Mutations in a designed minibinder against a DUF2894 domain-containing protein

The target is a DUF2894 domain-containing protein from Lysobacter pythonis, and the sequence used here may be only one domain of it. DUF stands for "domain of unknown function". The binder is a minibinder of 80 residues.

Target sequence: MAVDPPGPTSQLLAALRGEMVRKVERTGNPRKAGKARTVALGHDRQALRNELTEIARQADLADEGSQRMARRRMVRAMLLWEFGPELREHAEWRPMLEAITQALEGSPLHLAAFSLLIDKLRKQD

Starting binder sequence: NPPAILKALAGILGEEEFIELLIELLIKEAGDILIILVFKLKKKRIRKKGKKEGKSKEEVEKEIKHADEEEKEMLEANRN

The site on the target is almost entirely helical. Its centre is greasy, lined by leucines such as L12, L16, L104, L116 and L117, together with V75, M78, M96, I100, A113 and F114. The aromatic residues W81, F83 and W93 add flat surfaces. Charge lies around this centre: R45, R49 and K120 are basic, while E82, E86 and E92 are acidic. In the starting model, binder helices 1, 2 and 3 supply most of the contacts, and helix 4 adds a few. Every structure and every verdict on binding below is a computed prediction, with no laboratory measurement behind it.

Each mutant is compared with the parent sequence, meaning the best design up to that point.

1. The first mutant carries two mutations in the binder, K to R at position 28 and E to V at position 70. K28, on helix 2, only grazes T9 of the target, and E70, on helix 4, sits near the target's E19, a like charge. The pair is predicted to be tolerated, with no real change in binding, and the parent sequence is kept. R28 still only grazes T9, and V70 lightly touches E19. Removing the like charge presumably matters little at so marginal a contact.

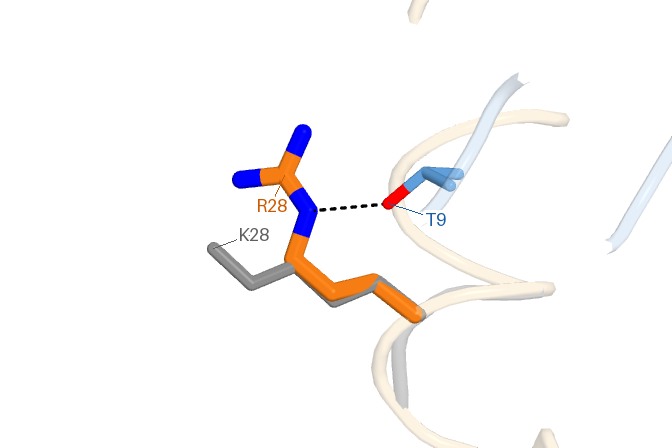
Close-up of K28R near T9 of the target, with the old side chain in gray, the new one in orange and target residues in blue. Throughout, dashed lines are the polar contacts of just the one model drawn; only those that persist from model to model count as bonds in the text.

2. The second mutant carries K to R at position 28 alone, again replacing a lysine that brushes the target's T9. It is expected to bind about as well as the parent sequence, which stays in place. R28 now rests more firmly against T9, while M74 of the binder loses its contact with A15 of the target. Both side chains are long and positively charged, which probably explains the small effect.

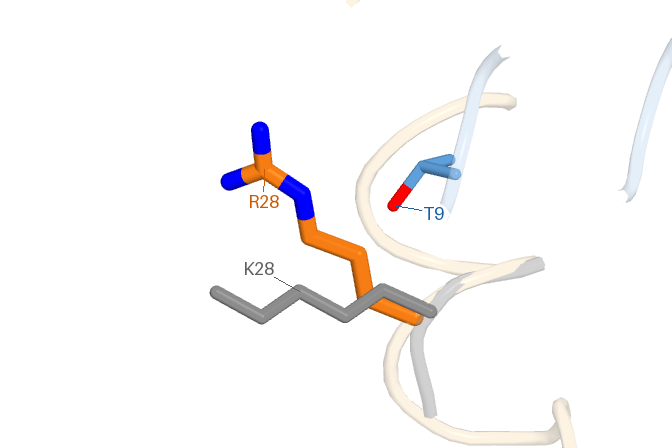
Close-up of K28R, with T9 of the target drawn.

3. Two mutations are combined here, P to K at position 2 and L to Y at position 34. P2, near the start of helix 1, hardly reaches the target's L109. L34, on helix 3, is buried against L79, M96 and I100. The double mutant is predicted to be severely damaging, and the parent sequence is retained. The model gives no reliable placement for either new side chain, so there are no new contacts to interpret. Tyrosine brings bulk and a polar hydroxyl into a greasy pocket, a plausible cause, but the two mutations are not separated.

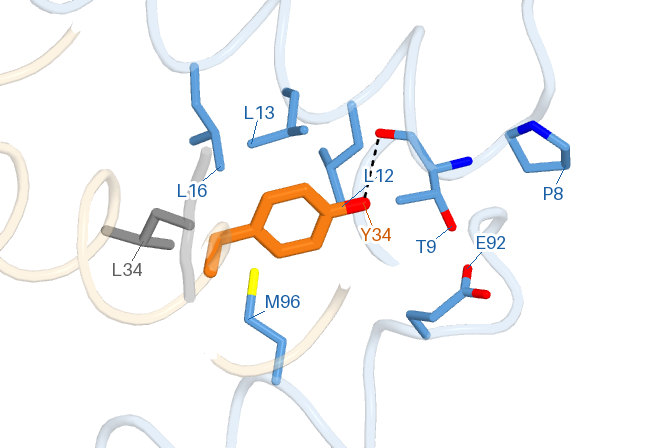
Close-up of L34Y, with target residues including L12, L16, E92 and M96 drawn.

4. The mutation is I to F at position 23, on helix 2, where the isoleucine lies against M78 and W81 of the target. The mutant is expected to be a weaker binder and is not carried forward. F23 actually touches more of the target, adding L48 and E82, but the binder's I27 loses F83. The larger ring may fit less comfortably than isoleucine, so a longer list of contacts does not by itself mean a better interface.

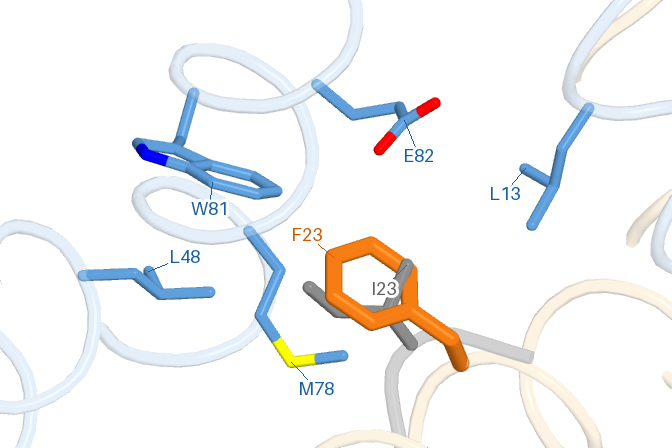
Close-up of I23F, with L13, L48, M78, W81 and E82 of the target drawn.

5. The mutation is L to I at position 26, in the middle of helix 2. The leucine fills a space between V75, L79 and L104 of the target. Binding is predicted to be essentially unchanged, so the parent sequence remains. I26 keeps only L104 as a firm contact, and L22 of the binder loses A113. The two side chains are equally greasy and similar in size, which may be why the loss is tolerated.

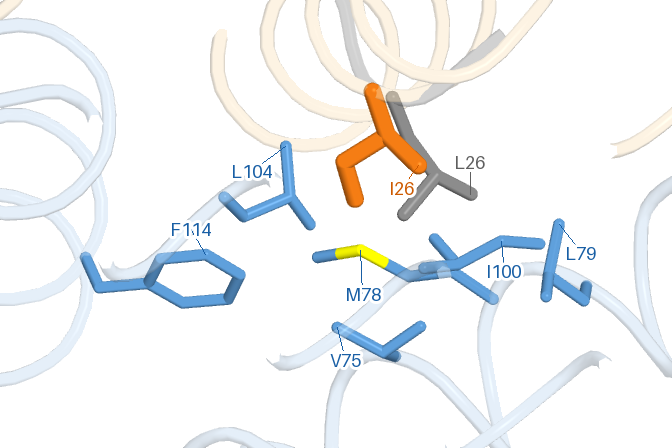
Close-up of L26I, with target residues including V75, L79, L104 and F114 drawn.

6. L to I at position 26 returns, now with K to R at position 49. L26 has the contacts just described, and K49, on helix 3, has no steady contact with the target. The double mutant is again predicted to be neutral and does not replace the parent sequence. I26 meets L104 and F114, while R49 of the binder still makes no steady contact. Exchanging one basic residue for another away from the interface would be expected to change little.

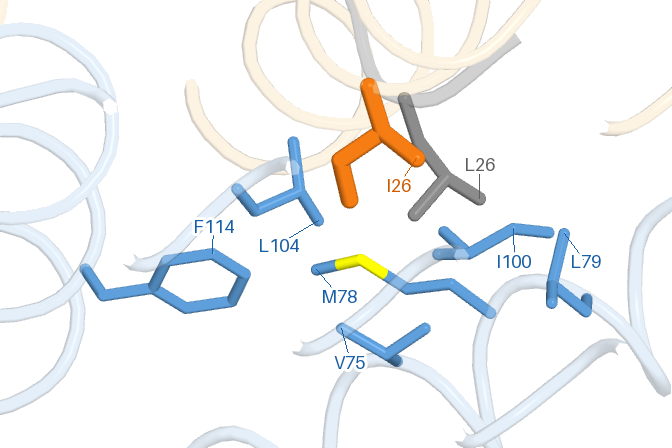
Close-up of L26I in the mutant that also carries K49R, with target residues including V75, L104 and F114 drawn.

7. This mutant pairs L to I at position 26 with F to L at position 39. F39, on helix 3, has no steady contact with the target, and L26 is the same buried leucine as before. No meaningful change in binding is expected, and the parent sequence stands. I26 again rests on L104 and F114, and L39 makes no steady contact. Both mutations keep a greasy side chain, which fits the neutral result.

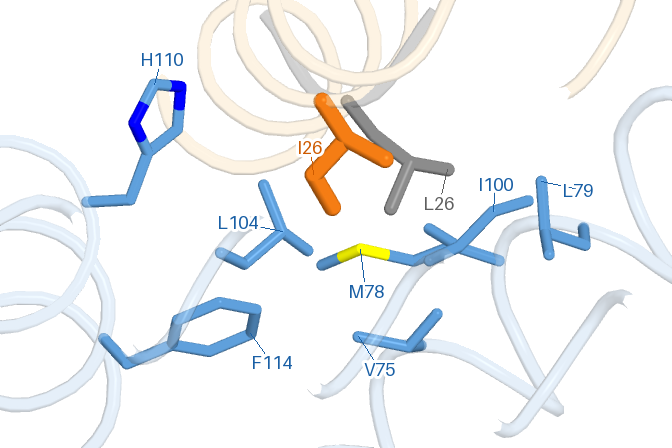
Close-up of L26I in the mutant that also carries F39L, with target residues including L104, H110 and F114 drawn.

8. The mutation is E to L at position 17, on helix 2. The glutamate makes no steady contact with the target. The mutant is predicted to be damaging, and the parent sequence is kept. L17 makes no steady contact either, so the interface does not explain the loss. What can be said is that a charged residue has become a greasy one without gaining any hold on the target.

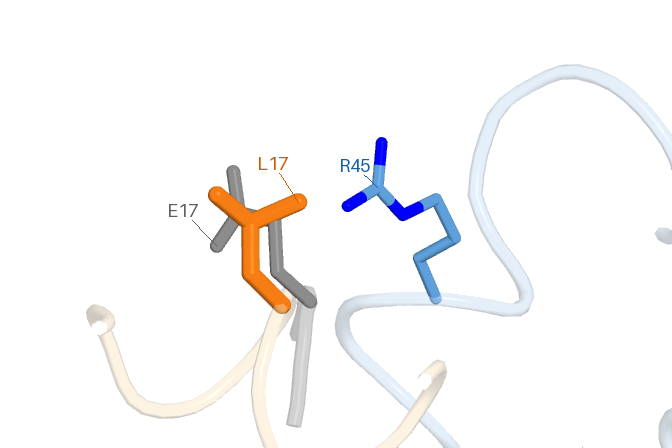
Close-up of E17L, with R45 of the target drawn.

9. Two mutations are made together, E to D at position 16 and I to R at position 33. E16, on helix 2, lies against the target's R45, and I33, at the start of helix 3, rests on M96, A99 and I100. The double mutant is predicted to be advantageous and becomes the new parent sequence. D16 forms a salt bridge with the target's R49, whereas R33 barely meets M96. Opposite charges at position 16 offer a likely reason, but the greasy contacts lost at position 33 show that the picture is mixed, and neither mutation can be credited alone.

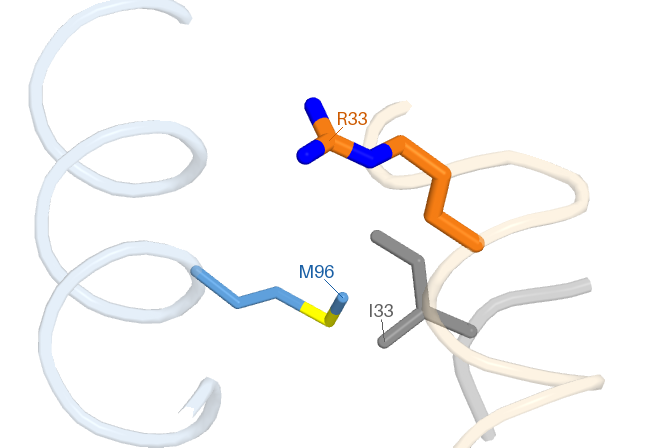
Close-up of I33R, with the old binder laid onto the new pose and M96 of the target drawn.

10. On this new parent, L to Q at position 13 is combined with K to L at position 40. L13 lies in the loop between helices 1 and 2, where its backbone hydrogen-bonds to the target's K120. K40, on helix 3, just touches H90. The double mutant is expected to be a weaker binder and is set aside. The binder shifts, neither new residue holds a steady contact, and the backbone of I12 takes over the bond to K120. K40L also removes a positive charge near the acidic E92, which may contribute, though the two effects cannot be told apart.

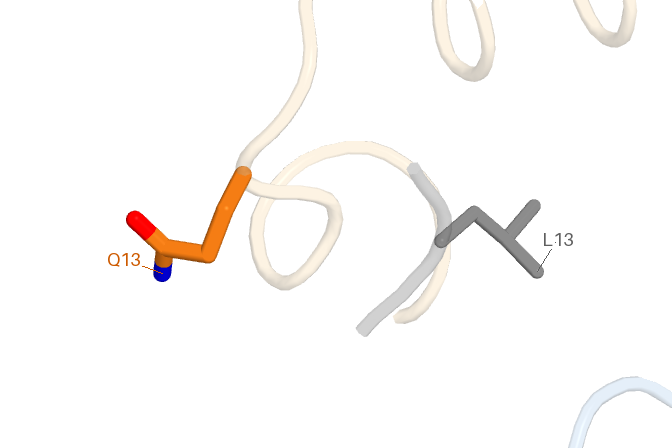
Close-up of L13Q, with the old binder laid onto the new pose and no target residue near enough to be drawn.

11. The mutation is L to V at position 41, on helix 3, where the leucine packs against L87 and H90 of the target. The mutant is predicted to be advantageous and replaces the parent sequence. V41 rests on E86 and L87. Nearby, the binder's L37 gains W93 and L26 gains L104, while E29 loses H110. The smaller side chain may let its neighbours settle more closely, although the contacts only hint at this.

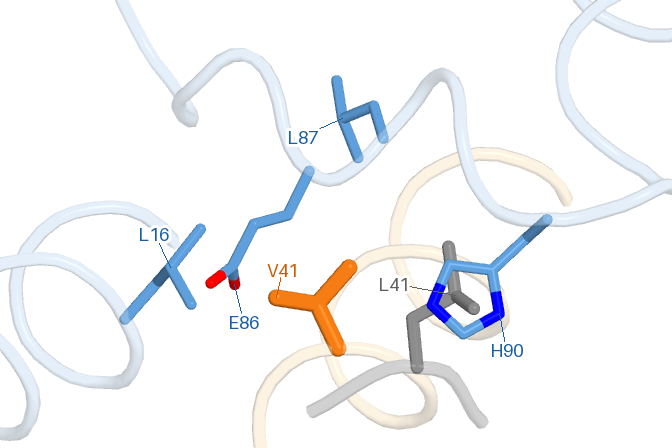
Close-up of L41V, with the old binder laid onto the new pose and L16, E86, L87 and H90 of the target drawn.

12. L to I at position 26 is now joined by L to F at position 37. In the current parent, L26 touches V75, M78, L104 and F114, and L37, on helix 3, touches L87, H90, W93 and M96. This double mutant is expected to be a much stronger binder and becomes the parent sequence. The binder shifts, I26 keeps V75, L104 and F114, and F37 keeps all the contacts of L37 and adds E92. An aromatic ring beside W93 and H90 is a reasonable source of the gain. L26I was neutral on the starting sequence, which points towards F37, but L37F is not tested alone.

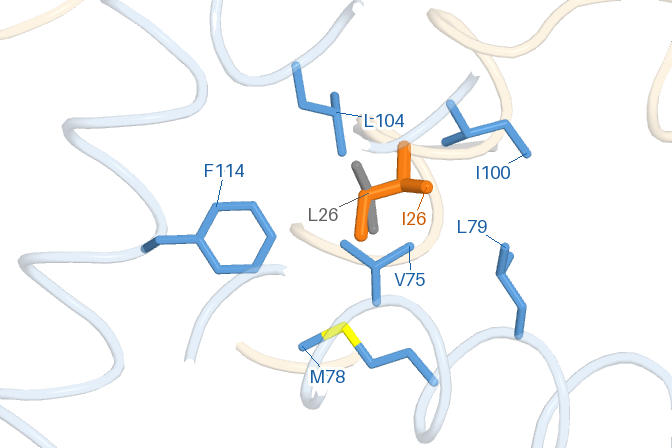
Close-up of L26I in the mutant that also carries L37F, with the old binder laid onto the new pose and target residues including V75, L104 and F114 drawn.

13. Two neighbouring residues become acidic, I to D at position 12 and L to D at position 13. I12, at the end of helix 1, has no steady contact, and L13 contributes its backbone bond to the target's K120. The double mutant is predicted to be strongly damaging, and the parent sequence is kept. Neither aspartate holds a steady contact, the binder shifts, and the backbone bond to K120 passes to L9. Placing two charges where two greasy residues stood probably disturbs this turn.

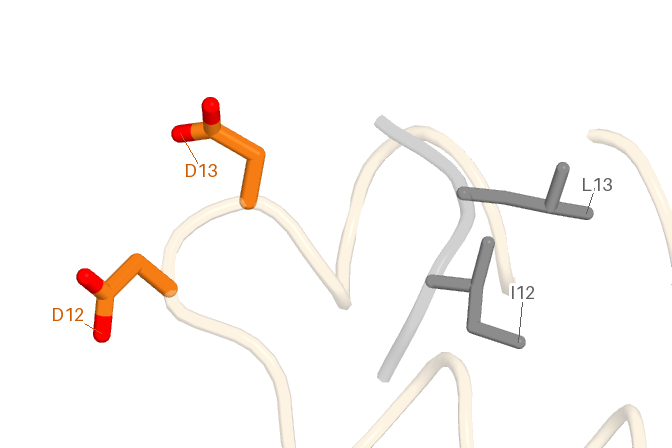
Close-up of I12D and L13D, with the old binder laid onto the new pose and no target residue near enough to be drawn.

14. This mutant combines L to F at position 9 with F to M at position 18. L9, on helix 1, barely meets the target's L16, while F18, on helix 2, covers L116, L117 and K120. The pair is expected to weaken binding and is not adopted. F9 gains L13 and L16, but M18 touches only A113 and L117. Losing the aromatic ring over L116 and K120 may outweigh the gain at position 9, though the mutations are not separated.

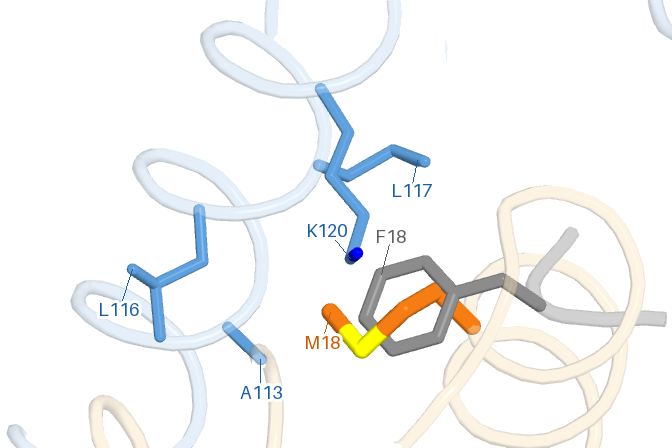
Close-up of F18M, with A113, L116, L117 and K120 of the target drawn.

15. The mutations are I to S at position 5 and E to K at position 70. I5, on helix 1, packs against L13 and L16 of the target, and E70 has no steady contact in this parent. The mutant is predicted to be damaging, so the parent sequence remains. S5 loses its hold on the target and the binder shifts, even though K70 forms a salt bridge with the target's E19. A small polar serine suits a greasy patch poorly, and the new salt bridge evidently does not compensate for the overall loss.

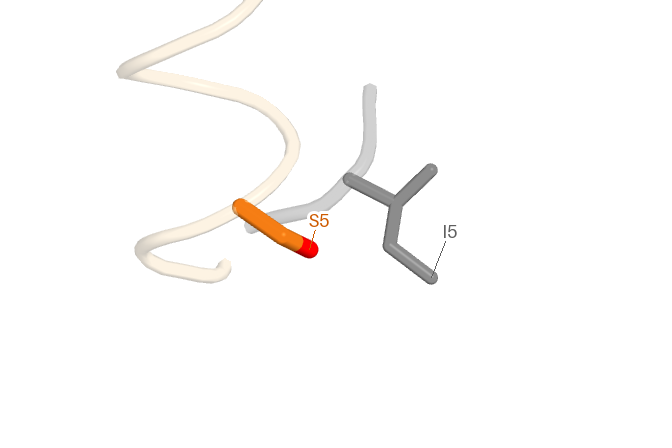
Close-up of I5S, with the old binder laid onto the new pose and no target residue near enough to be drawn.

16. The mutations are A to W at position 30 and K to S at position 42. A30, near the end of helix 2, rests on I100 of the target, and K42, on helix 3, has no steady contact. The double mutant is predicted to be highly damaging, and the parent sequence is retained. W30 touches A99, I100 and A103, but the binder shifts, and I26 loses V75 and F114. The tryptophan is probably too large for a position that alanine fills, although K42S may also contribute.

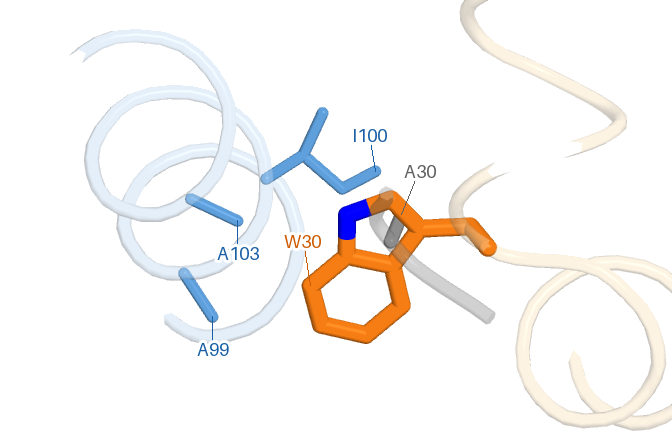
Close-up of A30W, with A99, I100 and A103 of the target drawn.

The best design overall is therefore the mutant from paragraph 12. It differs from the starting sequence by E16D, L26I, I33R, L37F and L41V, and is predicted to be a far stronger binder than the start.

Final binder sequence: NPPAILKALAGILGEDEFIELLIELIIKEAGDRLIIFVFKVKKKRIRKKGKKEGKSKEEVEKEIKHADEEEKEMLEANRN

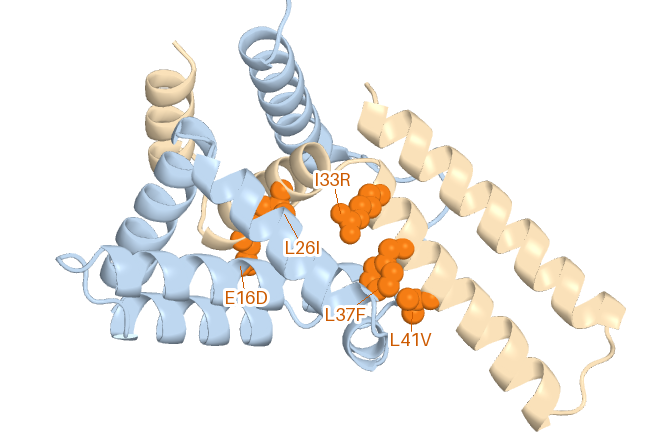
The whole final complex, with the target in pale blue, the binder in pale orange and the side chains that differ from the start as orange spheres.

The predictions favor a binder that fills the target's greasy centre with well-sized side chains and places charges around it. On helix 2, L22, I23 and I26 face the core around M78, L104 and F114. Position 26 accepts leucine or isoleucine, whereas phenylalanine at 23 is disfavored despite its extra contacts. I5 and L34 also appear to need greasy side chains, and F18 to need its ring, but each was changed only alongside another residue. On helix 3, valine is favored at position 41, and phenylalanine at 37 probably helps by meeting W93 and H90.

Around the edge, acidic E15, D16 and E20 of the binder pair with the target's R49 and R45, while basic K40 and R45 of the binder pair with E92 and E86. The turn at positions 12 and 13 seems best left greasy, as both mutants there fare worse. The predictions also advise against a bulky residue at position 30 and a greasy one at position 17, the first with some doubt because K42S came with it. More broadly, added contacts are no guarantee of a stronger predicted binder: fit and the placement of neighbouring residues seem to matter as much.